Scientist: An arginine juts from the helical site on our target, a kinesin light chain from Sordariomycetes, and we have a 72-residue minibinder facing it.

The target sequence is MGDYLKAEGLMQRAVRIRIKVLGHEHHDTLTSMNNLALTYRNQGRWKEAEKLQVQVMETRRSVLGEEHPSTLASMDNLAFIWKDQKRWDDVTQLLQDCARRRKKVLGINHPDAVASASALLKWKLDFT

The starting binder is DKNKEYSPDKYIKFEKGKEYYVFRLYENGKLIWEKPIPSKEFGRALVDTLYDKESKNLVIFYGGKVKIIPVN

Predicted complex (target, then binder):
Amino acid sequence: MGDYLKAEGLMQRAVRIRIKVLGHEHHDTLTSMNNLALTYRNQGRWKEAEKLQVQVMETRRSVLGEEHPSTLASMDNLAFIWKDQKRWDDVTQLLQDCARRRKKVLGINHPDAVASASALLKWKLDFT
Amino acid sequence: DKNKEYSPDKYIKFEKGKEYYVFRLYENGKLIWEKPIPSKEFGRALVDTLYDKESKNLVIFYGGKVKIIPVN
Repeated sequence: MGDYLKAEGLMQRAVRIRIKVLGHEHHDTLTSMNNLALTYRNQGRWKEAEKLQVQVMETRRSVLGEEHPSTLASMDNLAFIWKDQKRWDDVTQLLQDCARRRKKVLGINHPDAVASASALLKWKLDFT
Repeated sequence: DKNKEYSPDKYIKFEKGKEYYVFRLYENGKLIWEKPIPSKEFGRALVDTLYDKESKNLVIFYGGKVKIIPVN
């Protein structure tokens, strides 16, 4: 609890500064927004987390492309937010797409590809 | 220079290694502080940093969490 309260304040400050100095589309700004979204998720503020993470994902998709590692990380994070909201079909589809693209881009043994495959497997086991 | 967070007088760089991240603080281009932290403490999270000059702390953002490390 305490670590998340400190994290929210510090991340809000980082987001404000980076938007002002670097703009909404800058890599560092998007990283700050992504971390703030994860902080909101950890607090159970799923709608606030989703709003930020969709914005981050869509911006990264537009600027970097569908298969860029940062775009794929955003898809994974959005899947977790939708999982908290029990949006089963959306989670399954997004996790499958993310895992497939990470394997293609990073290789089957890359830690991020392994993590995506593991998350999808765990999701399927929990759902069944 | 756009603001103090991105000032060239003090800034953080870090390197992700297999077993640990190495965080480095530079002052006027010179390395003045370095701390290795086991990578396992961050899991699979993307790591970001902020050097807070007021508190003299390295702030590490990861997975919606923060780790605060005093810089002596």

What surrounds that arginine?

Colleague: Nothing here has been assayed; a model predicts every structure and every effect on binding. The arginine is the target's R18. It forms salt bridges with the binder's E5 and D48, and hydrogen bonds with Y6 and the backbone of T49. Nearby, the binder's strands cover a nonpolar patch: F61 lies against target L10, M11, A14 and N35, V59 against L10, and V66 against A7.

Scientist: Do the binder mutations R44D and D48H make it stickier in the predictions?

Colleague: No, less sticky, so we keep the start. Both sit in loops. R44 only grazed target A115, but D48 paired with target R18 and rested on T31. The variant cannot be placed reliably. Losing the negative charge beside R18 is a plausible cause, though the mutations come together.

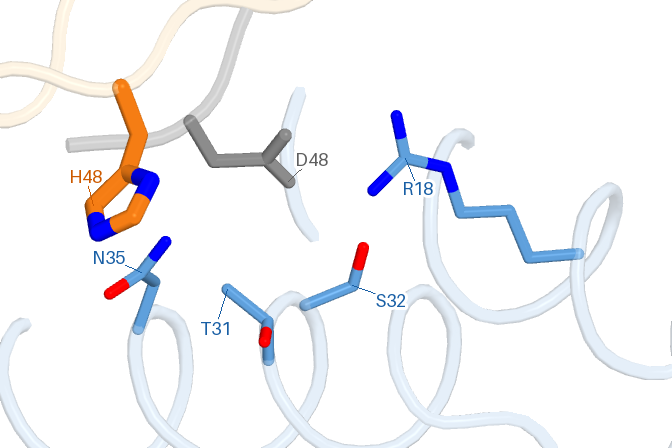
D48H near target R18, T31, S32 and N35, with the old side chain gray, the new one orange and target residues blue. The close-ups each come from a single predicted structure, whose polar contacts are dashed; the text counts only contacts that most of the models share.

Scientist: What's the predicted binding verdict on L50D with I68L?

Colleague: Indifferent: no real change, and the start stays. On strand 4, D50 turns a faint contact with target R13 into a salt bridge. On strand 6, L68 settles against target K6, which I68 only brushed. Binder E5 leaves target I17, however. An added salt bridge need not pay, since charges give up water to form it.

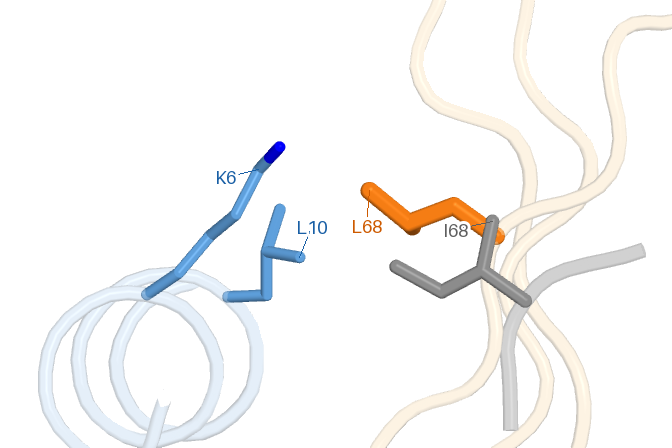
I68L beside target K6 and L10.

Scientist: Claim: the Y6K, Y62N variant and the best design so far are predicted to bind about equally. True or false?

Colleague: False; the variant is predicted to bind worse and is dropped. Its placement is uncertain. The binder's loop residue Y6 lay against target R18 and hydrogen-bonded to it, whereas lysine could repel that arginine. Y62, on strand 5, hardly reached target N35, but may matter to the fold.

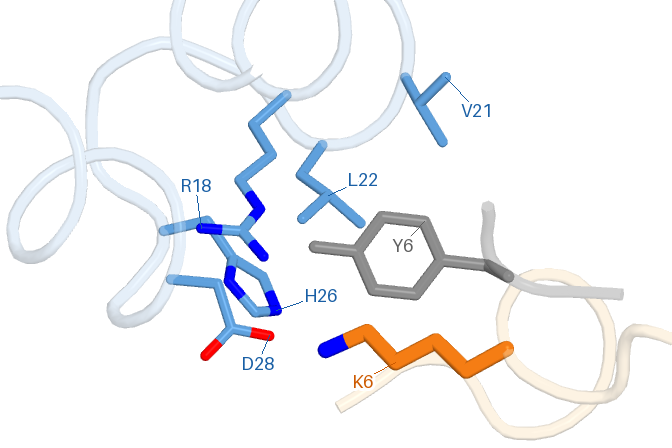
Y6K near target R18, V21 and L22, with the variant overlaid on the earlier pose.

Scientist: Tell me plainly whether N3M with L46V helps or harms predicted binding.

Colleague: It harms, so neither is kept. These loop residues only skimmed the target, N3 at V21 and L46 at N35. No dependable binding arrangement emerges, and such light contacts don't explain why.

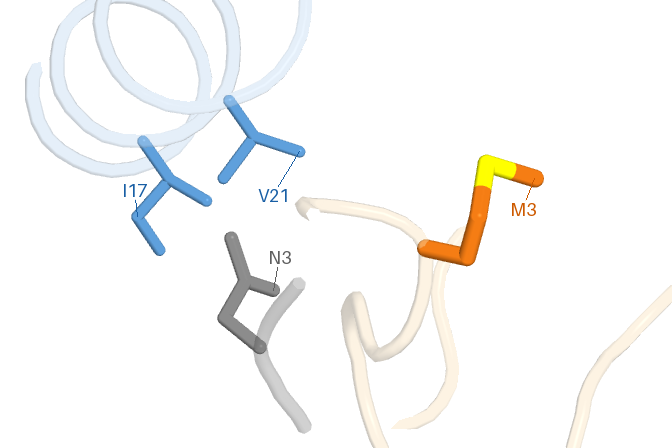
N3M near target I17 and V21, with the variant overlaid on the earlier pose.

Scientist: Which direction does the computed affinity move with Y62Q and V66E?

Colleague: Downward, leaving the start in place. V66, on strand 6, sat against target A7, whose methyl group offers a charged glutamate nothing. Position 62 also loses its ring and its faint touch on target N35. Either could contribute, as the new pose is unresolved.

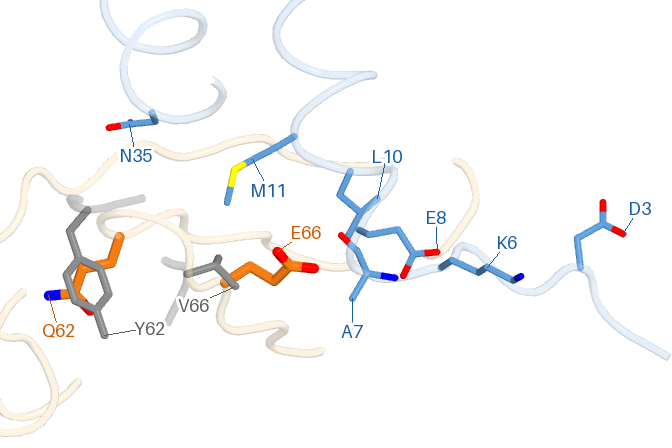
V66E and Y62Q, with target residues including A7, L10, M11 and N35.

Scientist: Should E5D with R44H make the binder stickier?

Colleague: No, about equally sticky in the model, so we stay put. The shorter D5 still pairs with target R18 but no longer lies against I17. H44 loses a marginal contact with target A115, while binder L46 settles on target T31. Either acid seems able to serve R18.

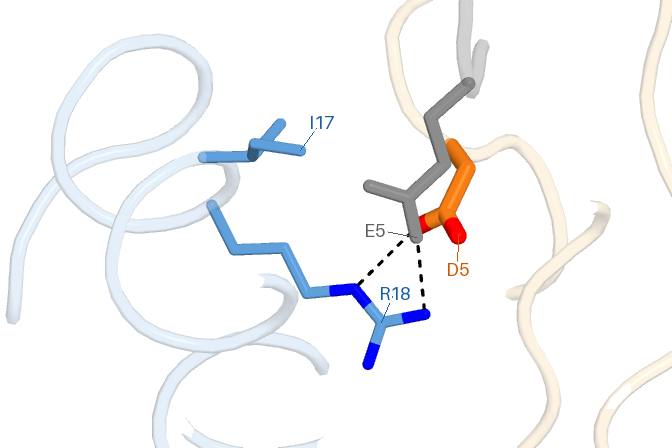
E5D beside target I17 and R18.

Scientist: What's the model's verdict on L50H with F61P?

Colleague: Favorable: stronger predicted binding, making this the best design so far. The binder shifts. On strand 5, the compact P61 keeps target M11 and N35 but gives up L10 and A14. H50 moves from the fringe of target R13 onto A14, and binder D52 takes up L10. Binder E54 meets target R13 and the G64 backbone bonds to target N42, though E5 leaves target I17. Removing the bulky ring may let the strands reseat, but neither mutation is tested alone.

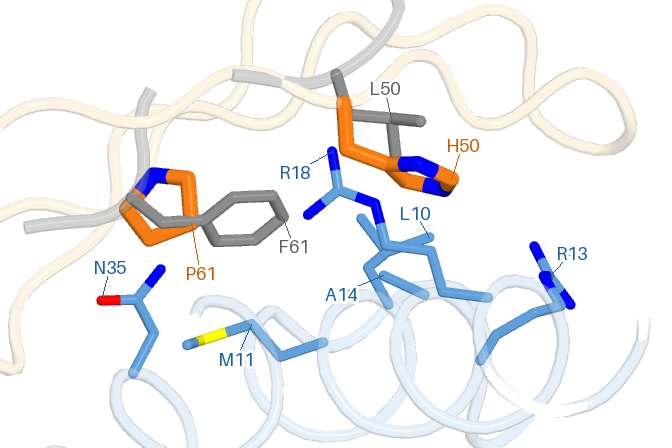
F61P and L50H among target L10, M11, R13, A14, R18 and N35.

Scientist: Claim: adding L46E and V59I leaves predicted binding about equal. True or false?

Colleague: False; the variant is predicted to bind far better, and both carry forward. L46 had no stable partner by now. E46 forms a salt bridge with target R60 and a backbone hydrogen bond to N35. On strand 5, the larger I59 rests on target A7, where V59 met L10.

The binder shifts again, pairing its R44 with target D112 and its E54 with target K6, and setting I68 against target D3. It gives up the contacts of T49, H50 and D52 with target R18, A14 and R13, respectively. Complementary charges at both ends of the site probably secure this position.

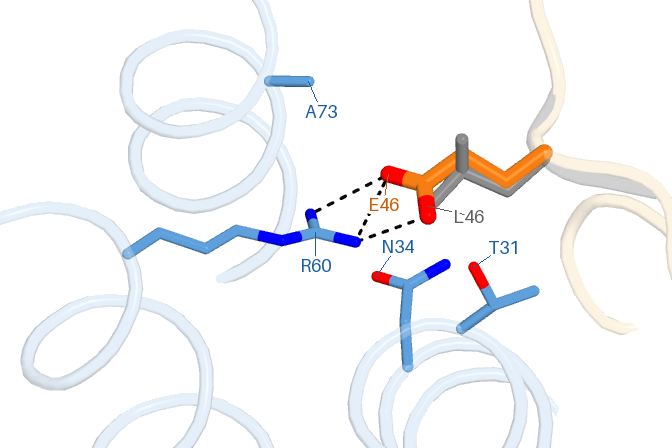
L46E near target T31, N34, R60 and A73, with the previous binder overlaid on the variant's pose.

Scientist: Plainly, does P61H with K65E help or harm in the predictions?

Colleague: It harms greatly, and is discarded. H61 still meets target M11 and N35, and E65, on strand 6, only grazes target N42, as K65 did, along with Y4. But the binder slides, recovering those older contacts while E46 loses its bond to target N35, E54 leaves K6 and I59 leaves A7. The larger histidine may not fit the previous seating.

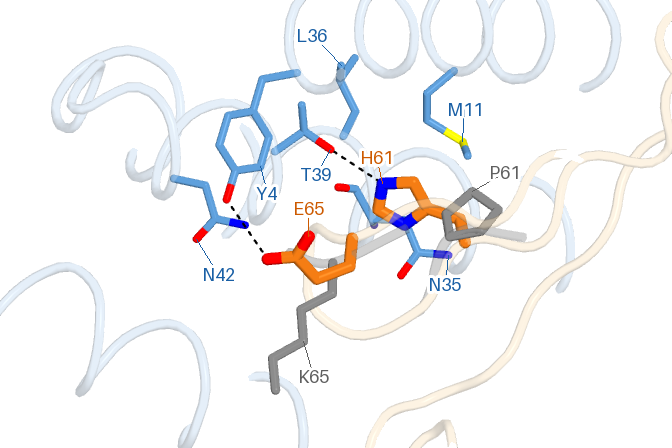
P61H and K65E near target Y4, M11, N35 and N42.

Scientist: Which way does predicted affinity move with R44M and E46D?

Colleague: Sharply downward, so the best design so far stands. Neither new residue holds a partner. Methionine has no charge to offer target D112, and aspartate, a carbon shorter than glutamate, may fall short of target R60. The older contacts return again as the binder releases target D3, K6 and A7.

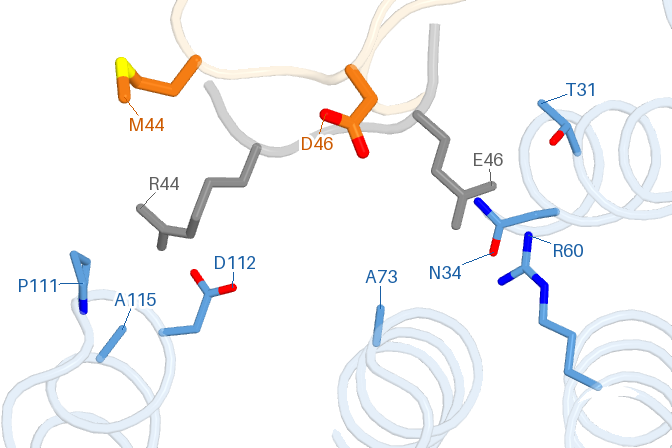
E46D and R44M near target T31, N34, R60 and D112.

Scientist: Do D52N and E54S make the modelled binder stickier?

Colleague: No, less sticky, and we keep the acids. D52 on strand 4 and E54 in the next loop both paired with target K6. N52 leaves target K6 and L10 to hydrogen-bond with D3, and S54 finds no lasting partner. Binder I59 picks up L10, but that apparently cannot replace the charge pairing.

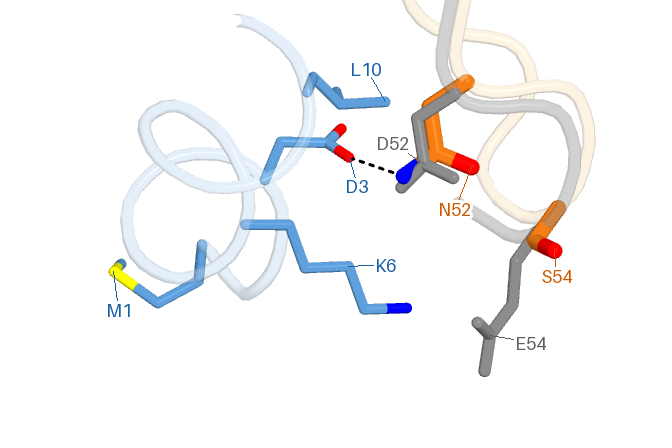
D52N and E54S near target D3, K6 and L10.

Scientist: What's the predicted verdict on R44K with H50L?

Colleague: Favorable: stronger computed binding, so this becomes the best design so far. K44 preserves the salt bridge to target D112. H50 had come to only skim the nonpolar patch, whereas the restored leucine nestles against target L10 and M11, a likely source of the gain. Binder E5 and the T49 backbone rejoin target R18, and the G63 backbone bonds to target N35.

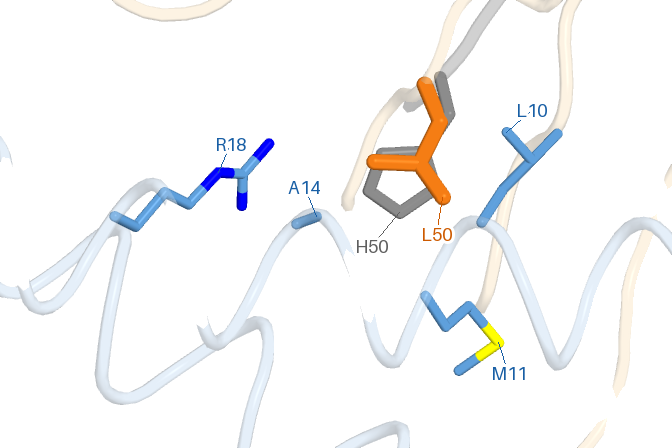
H50L beside target L10, M11, A14 and R18.

Scientist: Claim: E5Q with E46Y leaves predicted binding about the same. True or false?

Colleague: False; the variant is predicted to bind far worse and is set aside. Q5 loses target R18. Y46 keeps the backbone bond to target N35 and adds a hydrogen bond to S70, but forfeits the salt bridge with R60. Neutral polar groups seem poor substitutes for acids facing these arginines.

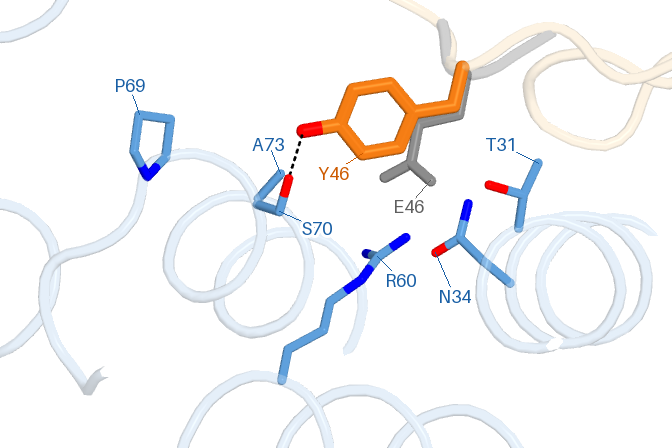
E46Y near target N34, R60, S70 and A73.

Scientist: Tell me whether I59H with I68M is expected to help or harm.

Colleague: It harms, so the isoleucines stay. H59 trades target A7 for L10, and M68 loses the hold I68 had on target D3 and Y4. Binder V66 moves from target Y4 to A7. Branched nonpolar side chains may fit this end of the helix more snugly.

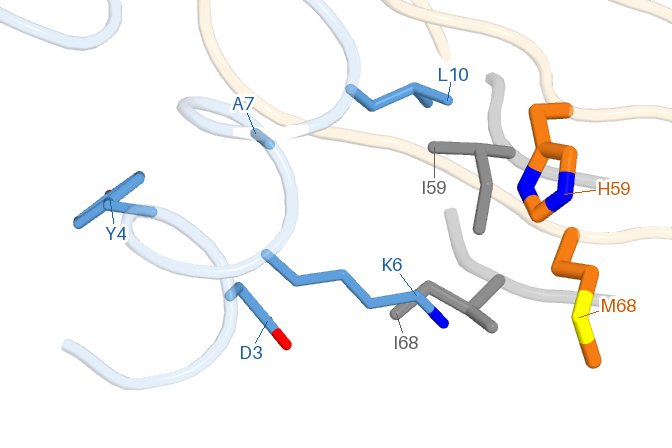
I59H and I68M near target D3, Y4, A7 and L10.

Scientist: Where does computed affinity go with P61L and G63K?

Colleague: Downward, and neither is retained. L61 keeps target M11 but loses N35, while K63, in the adjoining loop, bonds through its backbone to target N35 and N42. The binder shifts and gains contacts with target S32, A14 and L10, but its E5 leaves target R18, D48 leaves T31 and L50 leaves M11. Extra bulk here may pry other contacts loose.

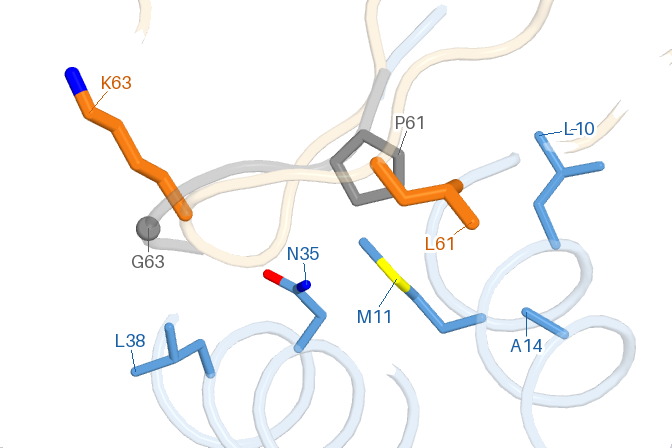
P61L and G63K near target L10, M11, A14, N35 and L38.

Scientist: Is the binder predicted to be stickier with E46W and P61L?

Colleague: No, far less sticky, so the best design so far holds. The model offers no trustworthy pose. Tryptophan cannot supply the charge E46 presented to target R60, and leucine again replaces the proline against target M11 and N35. Both may contribute.

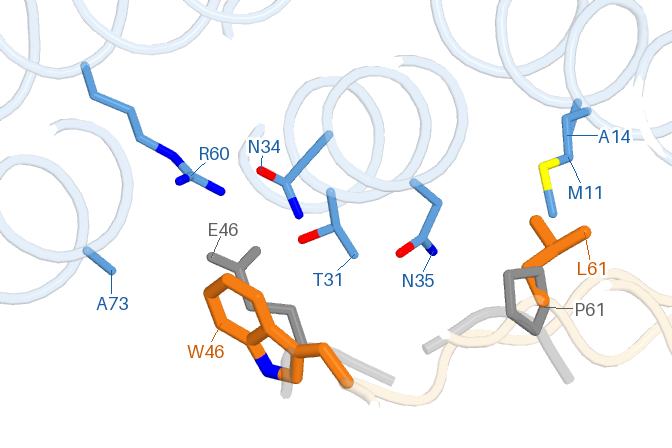
E46W and P61L near target M11, N35, R60 and A73.

Scientist: What's the predicted verdict on E54W with G64E?

Colleague: Unfavorable: much weaker predicted binding, so both are rejected. W54 removes an acid that paired with target K6. G64 bonded through its backbone to target N42, and its loop may need glycine's flexibility. With the variant's position in doubt, these remain inferences.

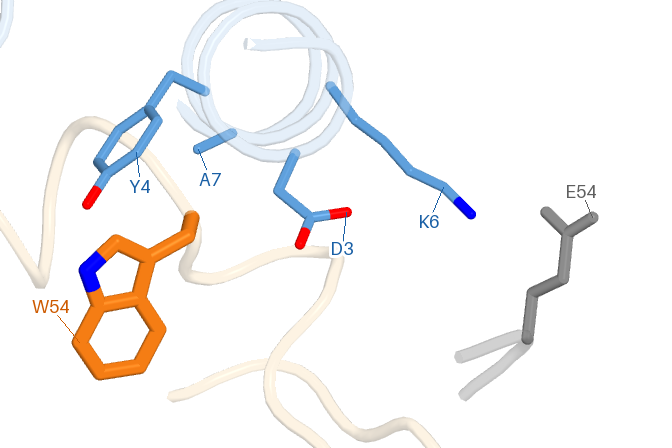
E54W near target D3, Y4, K6 and A7, with the variant overlaid on the earlier pose.

Scientist: Which design comes out best overall?

Colleague: The one carrying R44K, L46E, V59I and F61P, with position 50 back to leucine. It is predicted to bind far better than the start, with a confidently modelled interface.

Its sequence is DKNKEYSPDKYIKFEKGKEYYVFRLYENGKLIWEKPIPSKEFGKAEVDTLYDKESKNLIIPYGGKVKIIPVN

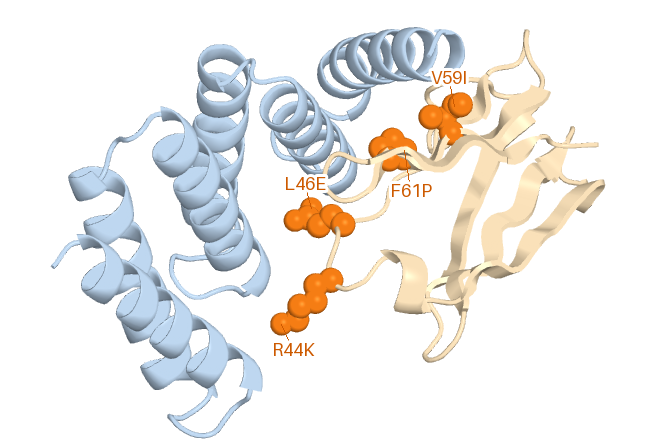
The final complex, with the target pale blue, the binder pale orange and side chains that differ from the start as orange spheres.

Scientist: So what does this target want from a binder?

Colleague: The predictions favor a compact nonpolar center ringed by matched charges, though mutations came in pairs, so individual credit is uncertain. In the center, they favor binder L50 on target L10 and M11, P61 on M11 and N35, I59 on A7, and V66 and I68 around Y4. Glycines at binder positions 63 and 64 offer backbone bonds to target N35 and N42.

Around the rim, they favor binder acids at 5 and 48 for target R18, at 52 and 54 for target K6, and the longer glutamate at 46 for target R60, with lysine or arginine at 44 for target D112. They argue against neutralizing those charges, shortening E46, putting a positive charge beside R18, crowding positions 61, 63 and 64, or placing polar side chains against A7.